The surface that the nanobody covers on its target, an archaeal nucleotidyltransferase domain protein, is built from helices, strands and connecting loops, and mixes aliphatic side chains with charged ones. All structures and changes in binding described here come from computation, not experiment.

Target: MFVVAVAYVKTIAQFKDRLVKEFEDWIESIVLYGSVAKNKTHRNSDIDILLVTRDNDKRLYDKISKIRTKIDLENNTLTSLVHMSSEELERYIKLGSPFVKSVAEEGVILYDSGIFKKFRESLVIKG

Starting nanobody: EVQLVESGGGLVQAGGSLRLSCVASGIDLRYYIMAWYRQPPGNERDWVATIVGDQTDYADSVKGRFTVSRDNAKNTLYLQMNSLEPEDTATYYCWDFANNIWGQGTLVTVSS

Here is the predicted structure of the unmutated complex.
């Protein structure tokens, strides 16, 4: 368990640091969810990441996907990205998306410009 | 603005115990990867422990002697240090992974 957790932290750190350094102006939030975020890690666990960006620029996403693949190969890990823009996140919040609600309730923040914290706080108030 | 404030350091005899505190503001500790590091005099910072959600992990040198816990109501991270050795002498820091924010540290001195 601890060895797997340490290995995932390395991939998560490398991925977060590269994304923030290279795409700072475009990235709004990076949130870890799923089994790694919930203490249910084992050898085959995916690192599940929600990536929130300012818009849906496919060229920038493709560059990030290549970075993900390179880091995964180097560390023998498997990272699954779910991507949405900040506008899409707001829409899914208004629609009551079970996925977005689950990530807000259980997700671990790797990076946030403030949008996800604000969303999470609004859920607590509304009850 | 994220701030981390460590406290609880001091002078203790070998074999003794201390509990360090890290009070956080600007973040909710439940949702962040947090870690304890220590910097022995004249050396680089060494990883001590990490907490992710309810999962904890420890450096081999402290495993079985140190325990990380979190009090969500007080938004405070703890490091319980038992069976202290002179080699544990260091300034202890808590660290917020997402924001790359360090506290100012609290000094622990373990005498023979």
């Amino acid at each position: 368990m601890f060895v797997v957790a340490v290995a995932y932290v390395k991939t998560i750190a490398q991925f977060k640091d590269r994304l923030v350094k290279e795409f700072e102006d475009w990235i709004e939030s990076i949130v870890l969810y799923g089994s790694v975020a919930k203490n249910k890690t084992h050898r085959n666990s995916d690192i599940d990441i929600l990536l929130v960006t300012r818009d849906n620029d496919k060229r920038l996403y493709d560059k990030i996907s290549k970075i993900r693949t390179k880091i995964d190969l180097e560390n023998n890990t498997l990272t699954s990205l779910v991507h949405m823009s900040s506008e899409e996140l707001e829409r899914y919040i208004k629609l009551g998306s079970p996925f977005v609600k689950s990530v807000a309730e259980e997700g671990v923040i790797l990076y946030d410009s403030g949008i996800f914290k604000k969303f999470r706080e609004s859920l607590v108030i509304k009850g | 603005e994220v701030q981390l404030v460590e406290s609880g350091g001091g002078l203790v005899q070998a074999g003794g115990s201390l509990r360090l505190s890290c009070v956080a503001s600007g973040i909710d500790l439940r949702y962040y990867i947090m870690a304890w590091y220590r910097q022995p005099p004249g050396n680089e910072r060494d990883w001590v422990a990490t907490i992710v959600g309810d999962q904890t992990d420890y450096a081999d040198s402290v495993k079985g002697r140190f325990t990380v816990s979190r009090d969500n109501a007080k938004n405070t991270l703890y490091l319980q240090m038992n069976s202290l050795e002179p080699e544990d002498t260091a300034t202890y820091y808590c660290w917020d992974f997402a924001n790359n924010i360090w506290g100012q540290g609290t000094l622990v001195t373990v005498s023979s």

Residues are numbered sequentially along each chain, not by an antibody convention. At the outset, the binder's CDR1 lies along a target strand at Val108 and Ile109, CDR2 reaches the target's Phe2 and Asn39, and CDR3 meets that strand and a helix bearing Ile12, Ala13 and Lys16. Mutations are always in the binder, and each mutant is compared with the template, the best design so far.

Tyr32→Phe/Ala98→Trp alters a CDR1 residue resting on the target's Ile109 and a CDR3 residue that sits against Ile109 and Leu110 and hydrogen-bonds through its backbone to Lys16. This variant is predicted to bind much less strongly. No reliable binding mode emerges. An indole may not fit where a methyl group sat, although the lost hydroxyl could also matter.

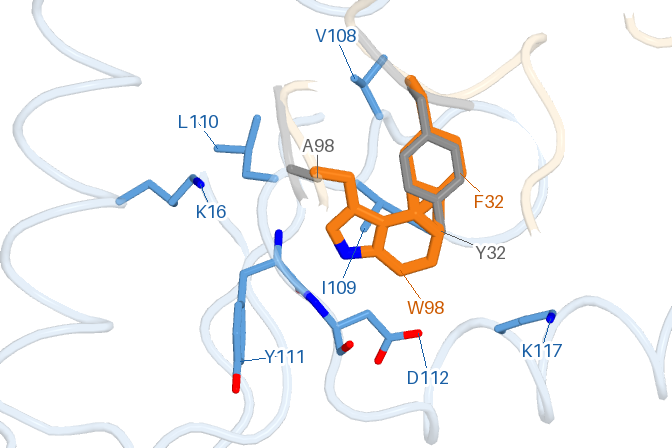
Ala98→Trp and Tyr32→Phe overlaid on the template's pose near target Lys16, Ile109 and Leu110, with old side chains gray, new ones orange and target residues blue. Only one of the repeated predictions is pictured each time, with dashes for its possible hydrogen bonds; some don't hold up in repeat predictions, and the text doesn't count them.

In Asp57→Val/Phe97→Leu, the CDR2 aspartate touches the target's Phe2, while the CDR3 phenylalanine covers Ile12, Ala13, Lys16 and Leu110. On this prediction, the pair would make binding stronger, and it becomes the template. Val57 settles on the target's Val6, and Leu97 keeps all but Ile12, including a backbone hydrogen bond to Lys16. The binder's Thr50 gains the target's Val9 and its Gln55 bonds to the Val36 backbone, though Ala98 loses its bond to Lys16. Valine plausibly suits this nonpolar helix face better than a carboxylate, but the two contributions cannot be separated.

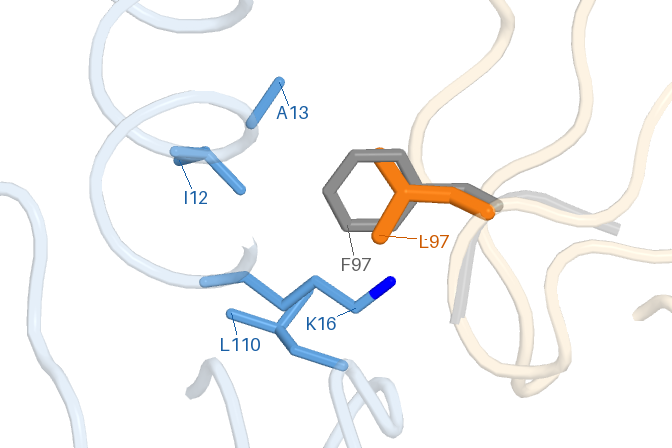
Phe97→Leu among target Ile12, Ala13, Lys16 and Leu110.

Tyr31→Glu/Asp54→Leu replaces a CDR1 tyrosine that leans on the target's Arg120 and shares a main-chain hydrogen bond with Ile109, and a CDR2 aspartate touching Asn39. With these introduced, predicted affinity falls sharply. Yet Glu31 keeps the main-chain bond and forms a salt bridge with Arg120, and Leu54 still meets Asn39. The binder's Ala98 slips off Ile109 as its Trp47 gains Val6. These contacts hardly explain the loss; perhaps an exposed ion pair is a poor substitute for a ring against arginine.

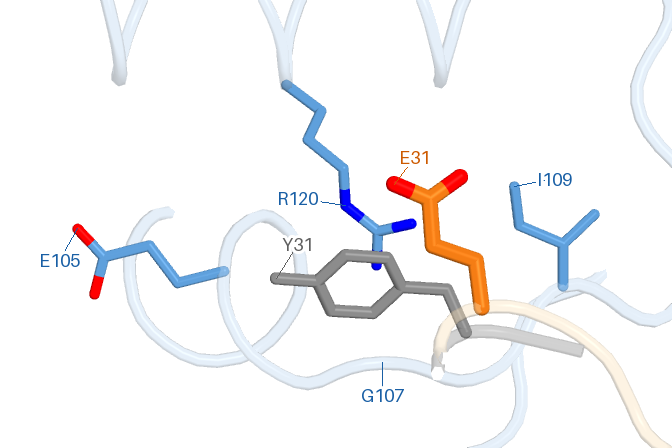
Tyr31→Glu beside target Glu105, Ile109 and Arg120.

Tyr32→Phe/Ala98→Trp returns on the current template, where both original residues touch the target's Ile109 and the alanine also touches Leu110. The modelled hold on the target loosens greatly. Again there is no credible pose, so the changes at 57 and 97 seem to make no room for this pair.

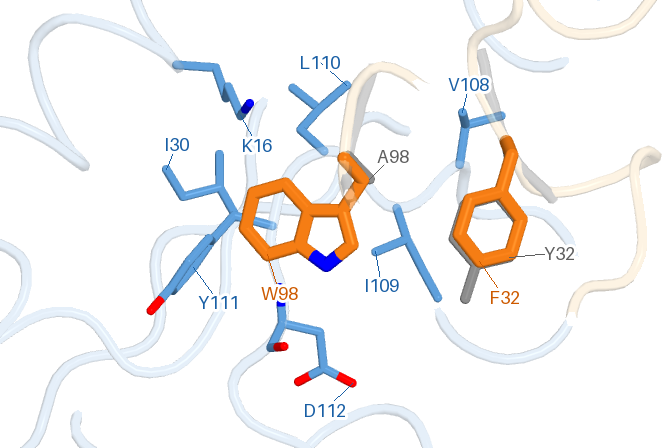
Ala98→Trp and Tyr32→Phe superimposed on the template's pose by target Ile109, Leu110 and Tyr111.

Arg30→Tyr/Tyr31→Val changes a CDR1 arginine with no lasting target contact and the tyrosine that meets the target's Ile109 and Arg120. This is expected to leave the binder binding far less tightly. Its position on the target becomes uncertain. A short, branched valine may be unable to cover Arg120 as a ring does, though Tyr30 may share responsibility.

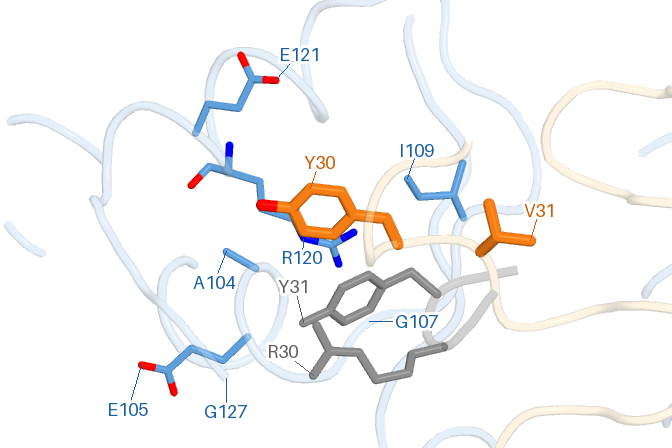
Tyr31→Val and Arg30→Tyr placed on the template's pose near target Glu105, Ile109 and Arg120.

Ile33→His/Asp54→Thr involves the CDR1 isoleucine lying on the target's Val108 and Leu110, and the aspartate beside Asn39. There is reason to expect that it makes binding much weaker. The complex cannot be modelled with confidence. A polar imidazole among aliphatic side chains is a likely cause, but is not tested alone.

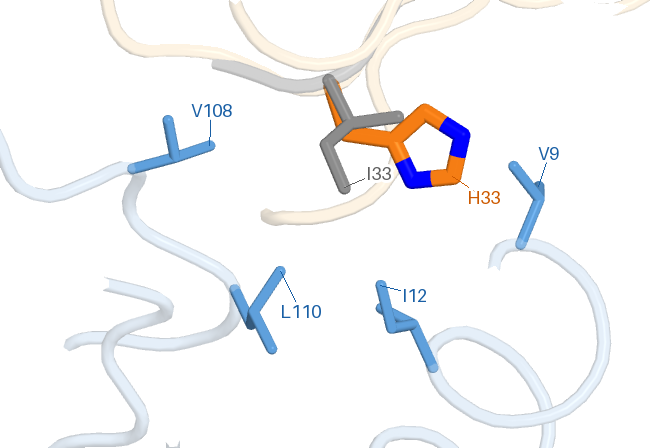
Ile33→His overlaid on the template's pose amid target Val9, Ile12, Val108 and Leu110.

Tyr32→Phe/Gly53→Pro affects the tyrosine on the target's Ile109 and a CDR2 glycine with no steady partner. The variant is predicted to bind less strongly. Phe32 stays on Ile109 and Pro53 reaches Val108, but the binder shifts: Ile33 leaves the target's Leu110, Gln55 loses its bond to Val36, and Leu97 stops packing against Lys16. Proline may deny the loop a conformation that glycine allows.

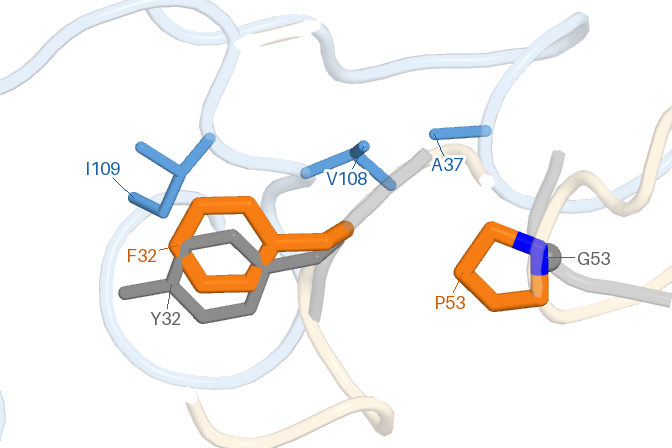
Tyr32→Phe and Gly53→Pro with target Ala37, Val108 and Ile109.

In Ile33→Leu/Val52→Thr, the isoleucine contacts the target's Val108 and Leu110, and the CDR2 valine grazes Val9, Leu32 and Val36. On this prediction, binding would be weaker. The binder moves, bringing Leu33 to the target's Ile12 and Thr52 to Val108. Despite some new contacts, Gln55, Val57 and Ala98 part from the target's Asn39, Val6 and Ile109, respectively. A hydroxyl may be unwelcome in the nonpolar surroundings of position 52.

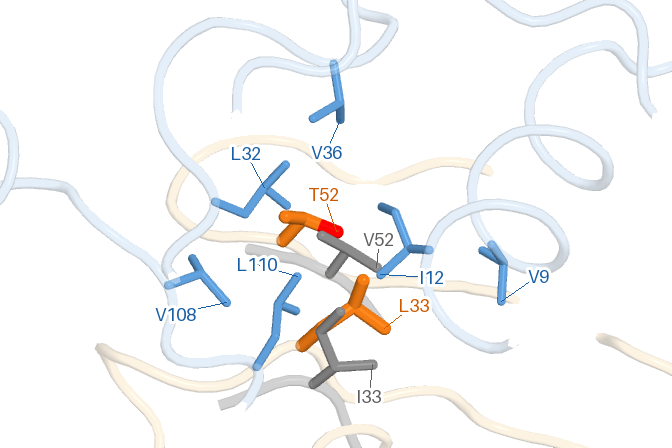
Ile33→Leu and Val52→Thr among target Val9, Ile12, Val36, Val108 and Leu110.

Ile33→Leu/Asn100→Glu combines the same change over the target's Val108 and Leu110 with one at a CDR3 asparagine that has no regular contact. With these introduced, computed affinity rises, and the mutant becomes the template. Glu100 forms a salt bridge with the target's Lys16, though the like-charged Asp17 is close. Leu33 only brushes the target, while the binder's Val52 gains Val108 and its Gln55 leaves Asn39. The ion pair is the likelier source of the gain, and the tolerance of Leu33 here casts suspicion on Thr52 in the preceding mutant.

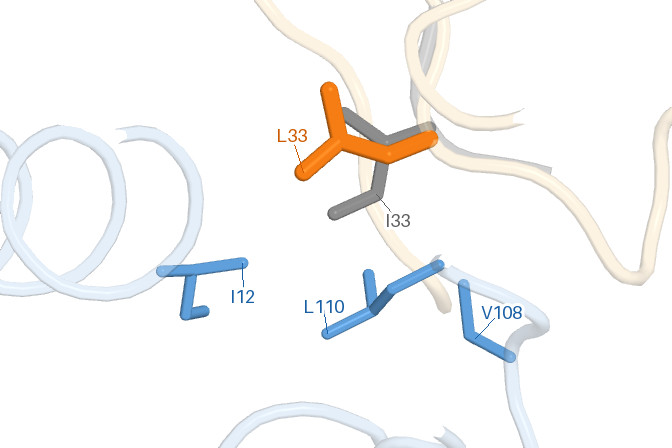
Ile33→Leu near target Ile12, Val108 and Leu110.

Gln55→Glu/Val57→Asp alters a CDR2 glutamine now skimming the target's Val36 and Lys40, and the valine covering Ala5, Val6 and Val9. The predicted hold loosens. In a shifted pose, Glu55 only grazes the target's Tyr8, and Asp57 keeps Ala5 and Val6 but not Val9. Carboxylates probably pay to shed water here without finding a compensating charge.

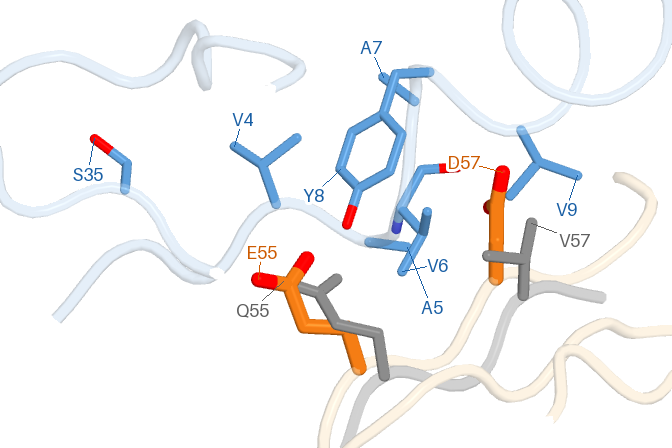
Gln55→Glu and Val57→Asp by target Ala5, Val6, Tyr8 and Val9.

Val52→Ile/Gln55→Asn lengthens the side chain on the target's Val108 and shortens the one skimming Val36 and Lys40. This is expected to leave the binder binding more tightly, and the mutant is adopted as the template. Ile52 stays on Val108, while Asn55 hydrogen-bonds to the backbone of Val36 and lies against Asn39. The shorter amide may be better placed for that bond, and isoleucine may fill its nonpolar site more fully.

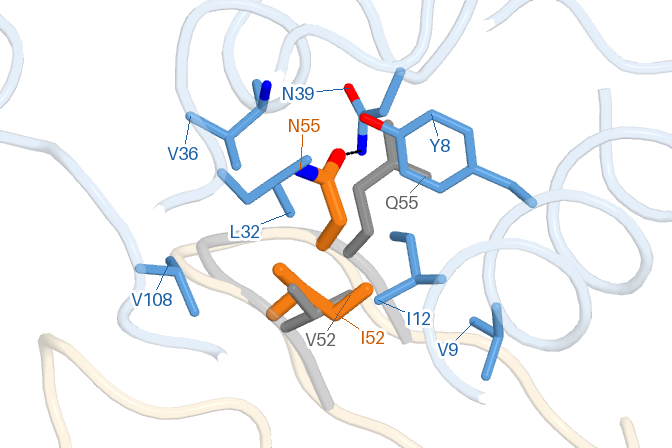
Gln55→Asn and Val52→Ile with target Val36, Asn39 and Val108.

Tyr31→Phe/Asp54→Ala trims the tyrosine at the target's Ile109 and Arg120, and an aspartate that now lacks a steady partner. There is reason to expect binding of about the same strength, so the template stands. Phe31 preserves both contacts, and Ala54 touches the target's Asn39. Set beside the glutamate and valine mutants, this suggests that the ring at 31 matters and its hydroxyl does not.

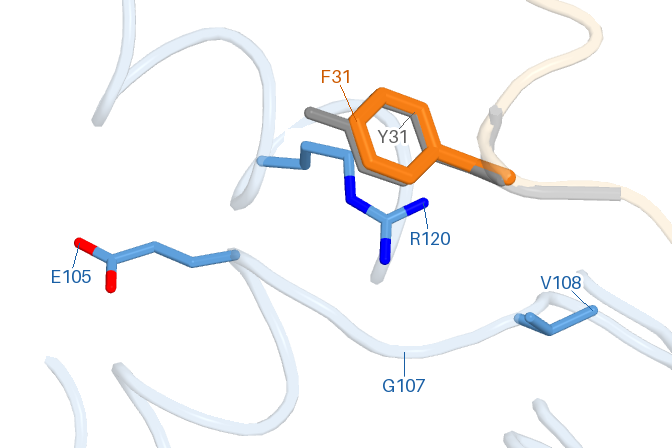
Tyr31→Phe beside target Glu105, Gly107, Val108 and Arg120.

Tyr32→Phe/Ala98→Phe revisits the two residues on the target's Ile109, the alanine also touching Leu110. This variant is predicted to bind far less strongly. Both rings keep those contacts, and Phe98 extends to Tyr111 and Asp112. The binder's Asn55 and Thr56 pick up the target's Val4 and Phe2, but Leu97 loses Leu110 and Val57 loses Ala5. Bulk at 98 may pry neighbouring residues away, although Phe32 accompanies every large residue tried there and could itself be costly.

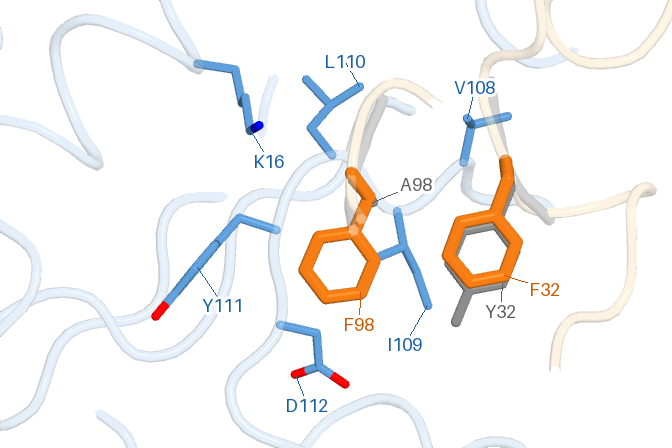
Ala98→Phe and Tyr32→Phe along target Ile109, Leu110, Tyr111 and Asp112.

Gly26→Asn/Leu97→Asn changes a CDR1 glycine at the fringe of the target's Lys117 and the leucine nestled against Ala13, Lys16 and Leu110. On this prediction, binding would weaken. Asn26 remains marginal, and Asn97 retains the backbone bond to Lys16 but none of the packing. The loss of nonpolar contact is the simplest explanation.

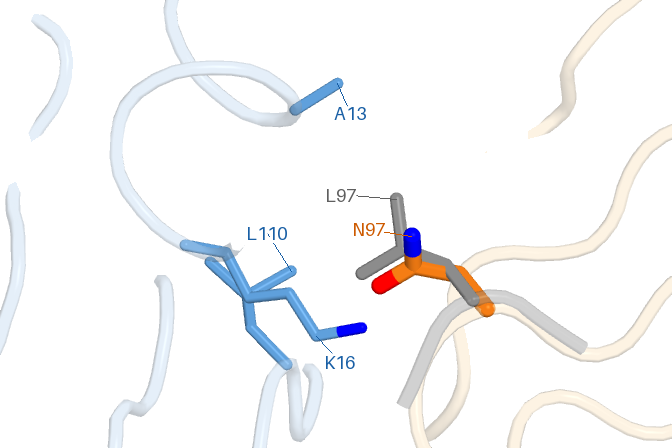
Leu97→Asn facing target Ala13, Lys16 and Leu110.

Thr50→Ser/Glu100→Leu takes a methyl group from the CDR2 residue on the target's Val9 and removes the charge paired with Lys16. With these introduced, predicted affinity drops. Ser50 still touches Val9, whereas Leu100 scarcely reaches Lys16, which points to the missing salt bridge.

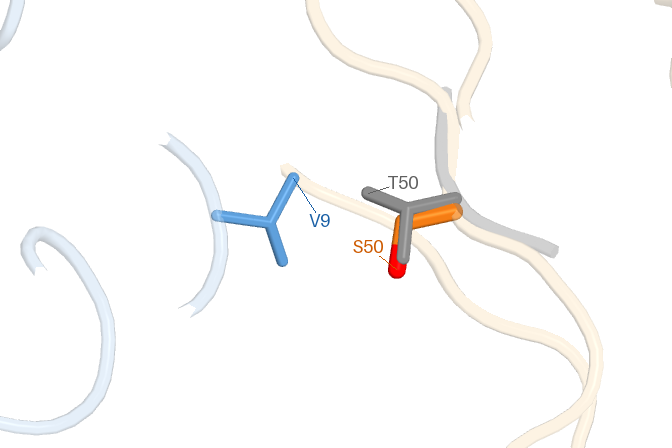
Thr50→Ser next to target Val9.

Asn55→Leu/Glu100→Gln replaces the amide bonded to the target's Val36 backbone and the carboxylate paired with Lys16. The computed hold loosens. Leu55 rests on Asn39 without the hydrogen bond, and Gln100 only skims Lys16 and Asp17. A new contact from the binder's Lys63 to the target's Phe2 apparently cannot make up for the lost polar interactions.

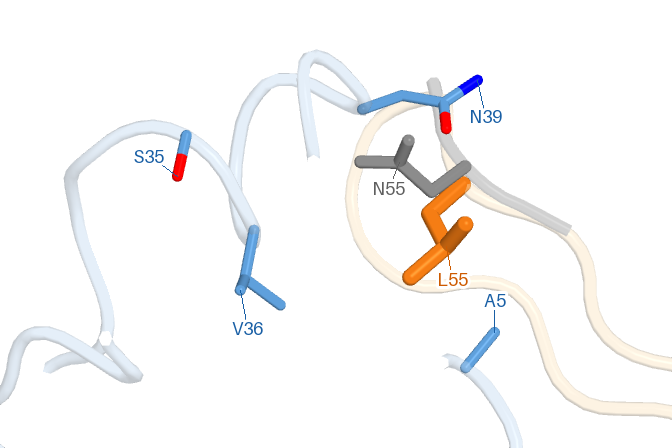
Asn55→Leu near target Ser35, Val36 and Asn39.

Leu33→Arg/Leu97→Gln exchanges two leucines that converge on the target's Leu110, the second also meeting Ala13 and Lys16. This is expected to leave the binder binding much less tightly. No dependable pose is found. Charged and polar groups seem ill suited to this patch, in keeping with the His33 and Asn97 mutants.

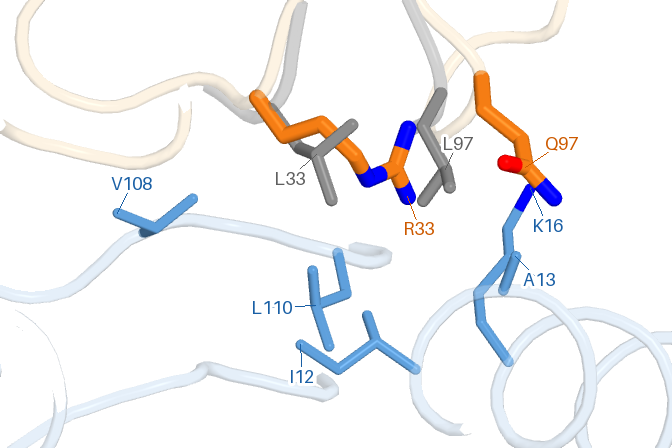
Leu33→Arg and Leu97→Gln laid over the template's pose at target Ile12, Ala13, Lys16, Val108 and Leu110.

The best design overall carries Ile33→Leu/Val52→Ile/Gln55→Asn/Asp57→Val/Phe97→Leu/Asn100→Glu. It is predicted to bind far better than the starting nanobody, through a confidently modelled interface.

Final nanobody: EVQLVESGGGLVQAGGSLRLSCVASGIDLRYYLMAWYRQPPGNERDWVATIIGDNTVYADSVKGRFTVSRDNAKNTLYLQMNSLEPEDTATYYCWDLANEIWGQGTLVTVSS

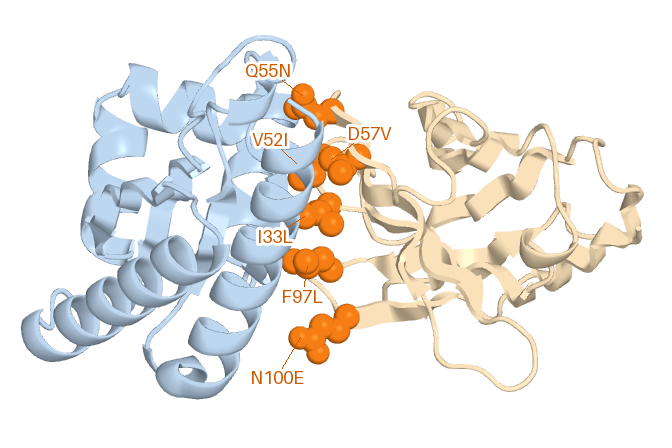
The final complex, with the target pale blue, the binder pale orange and the side chains that differ from the start as orange spheres.

The predictions favor a binder that covers the target's helix and strand with nonpolar side chains of moderate size: Val57 on Ala5, Val6 and Val9, Ile52 on Val108, Leu33 on Leu110, and Leu97 on Ala13, Lys16 and Leu110. The binder's Trp47 and Thr50 add cover at Val6 and Val9. Along the strand, the preferred arrangement is an aromatic ring at 31 against the target's Arg120, with its main chain bonded to Ile109, flanked by Tyr32 and a small Ala98 on that same isoleucine. Polar groups are favored where they have a definite partner, as with Asn55 at the target's Val36 backbone and Glu100 at its Lys16.

The predictions argue against polar or charged side chains at binder positions 33, 52, 57 and 97, large rings at 98 together with Phe32, proline at 53, and loss of the ring at 31 or the charge at 100. Because the mutations come in pairs, each single-position preference remains an inference.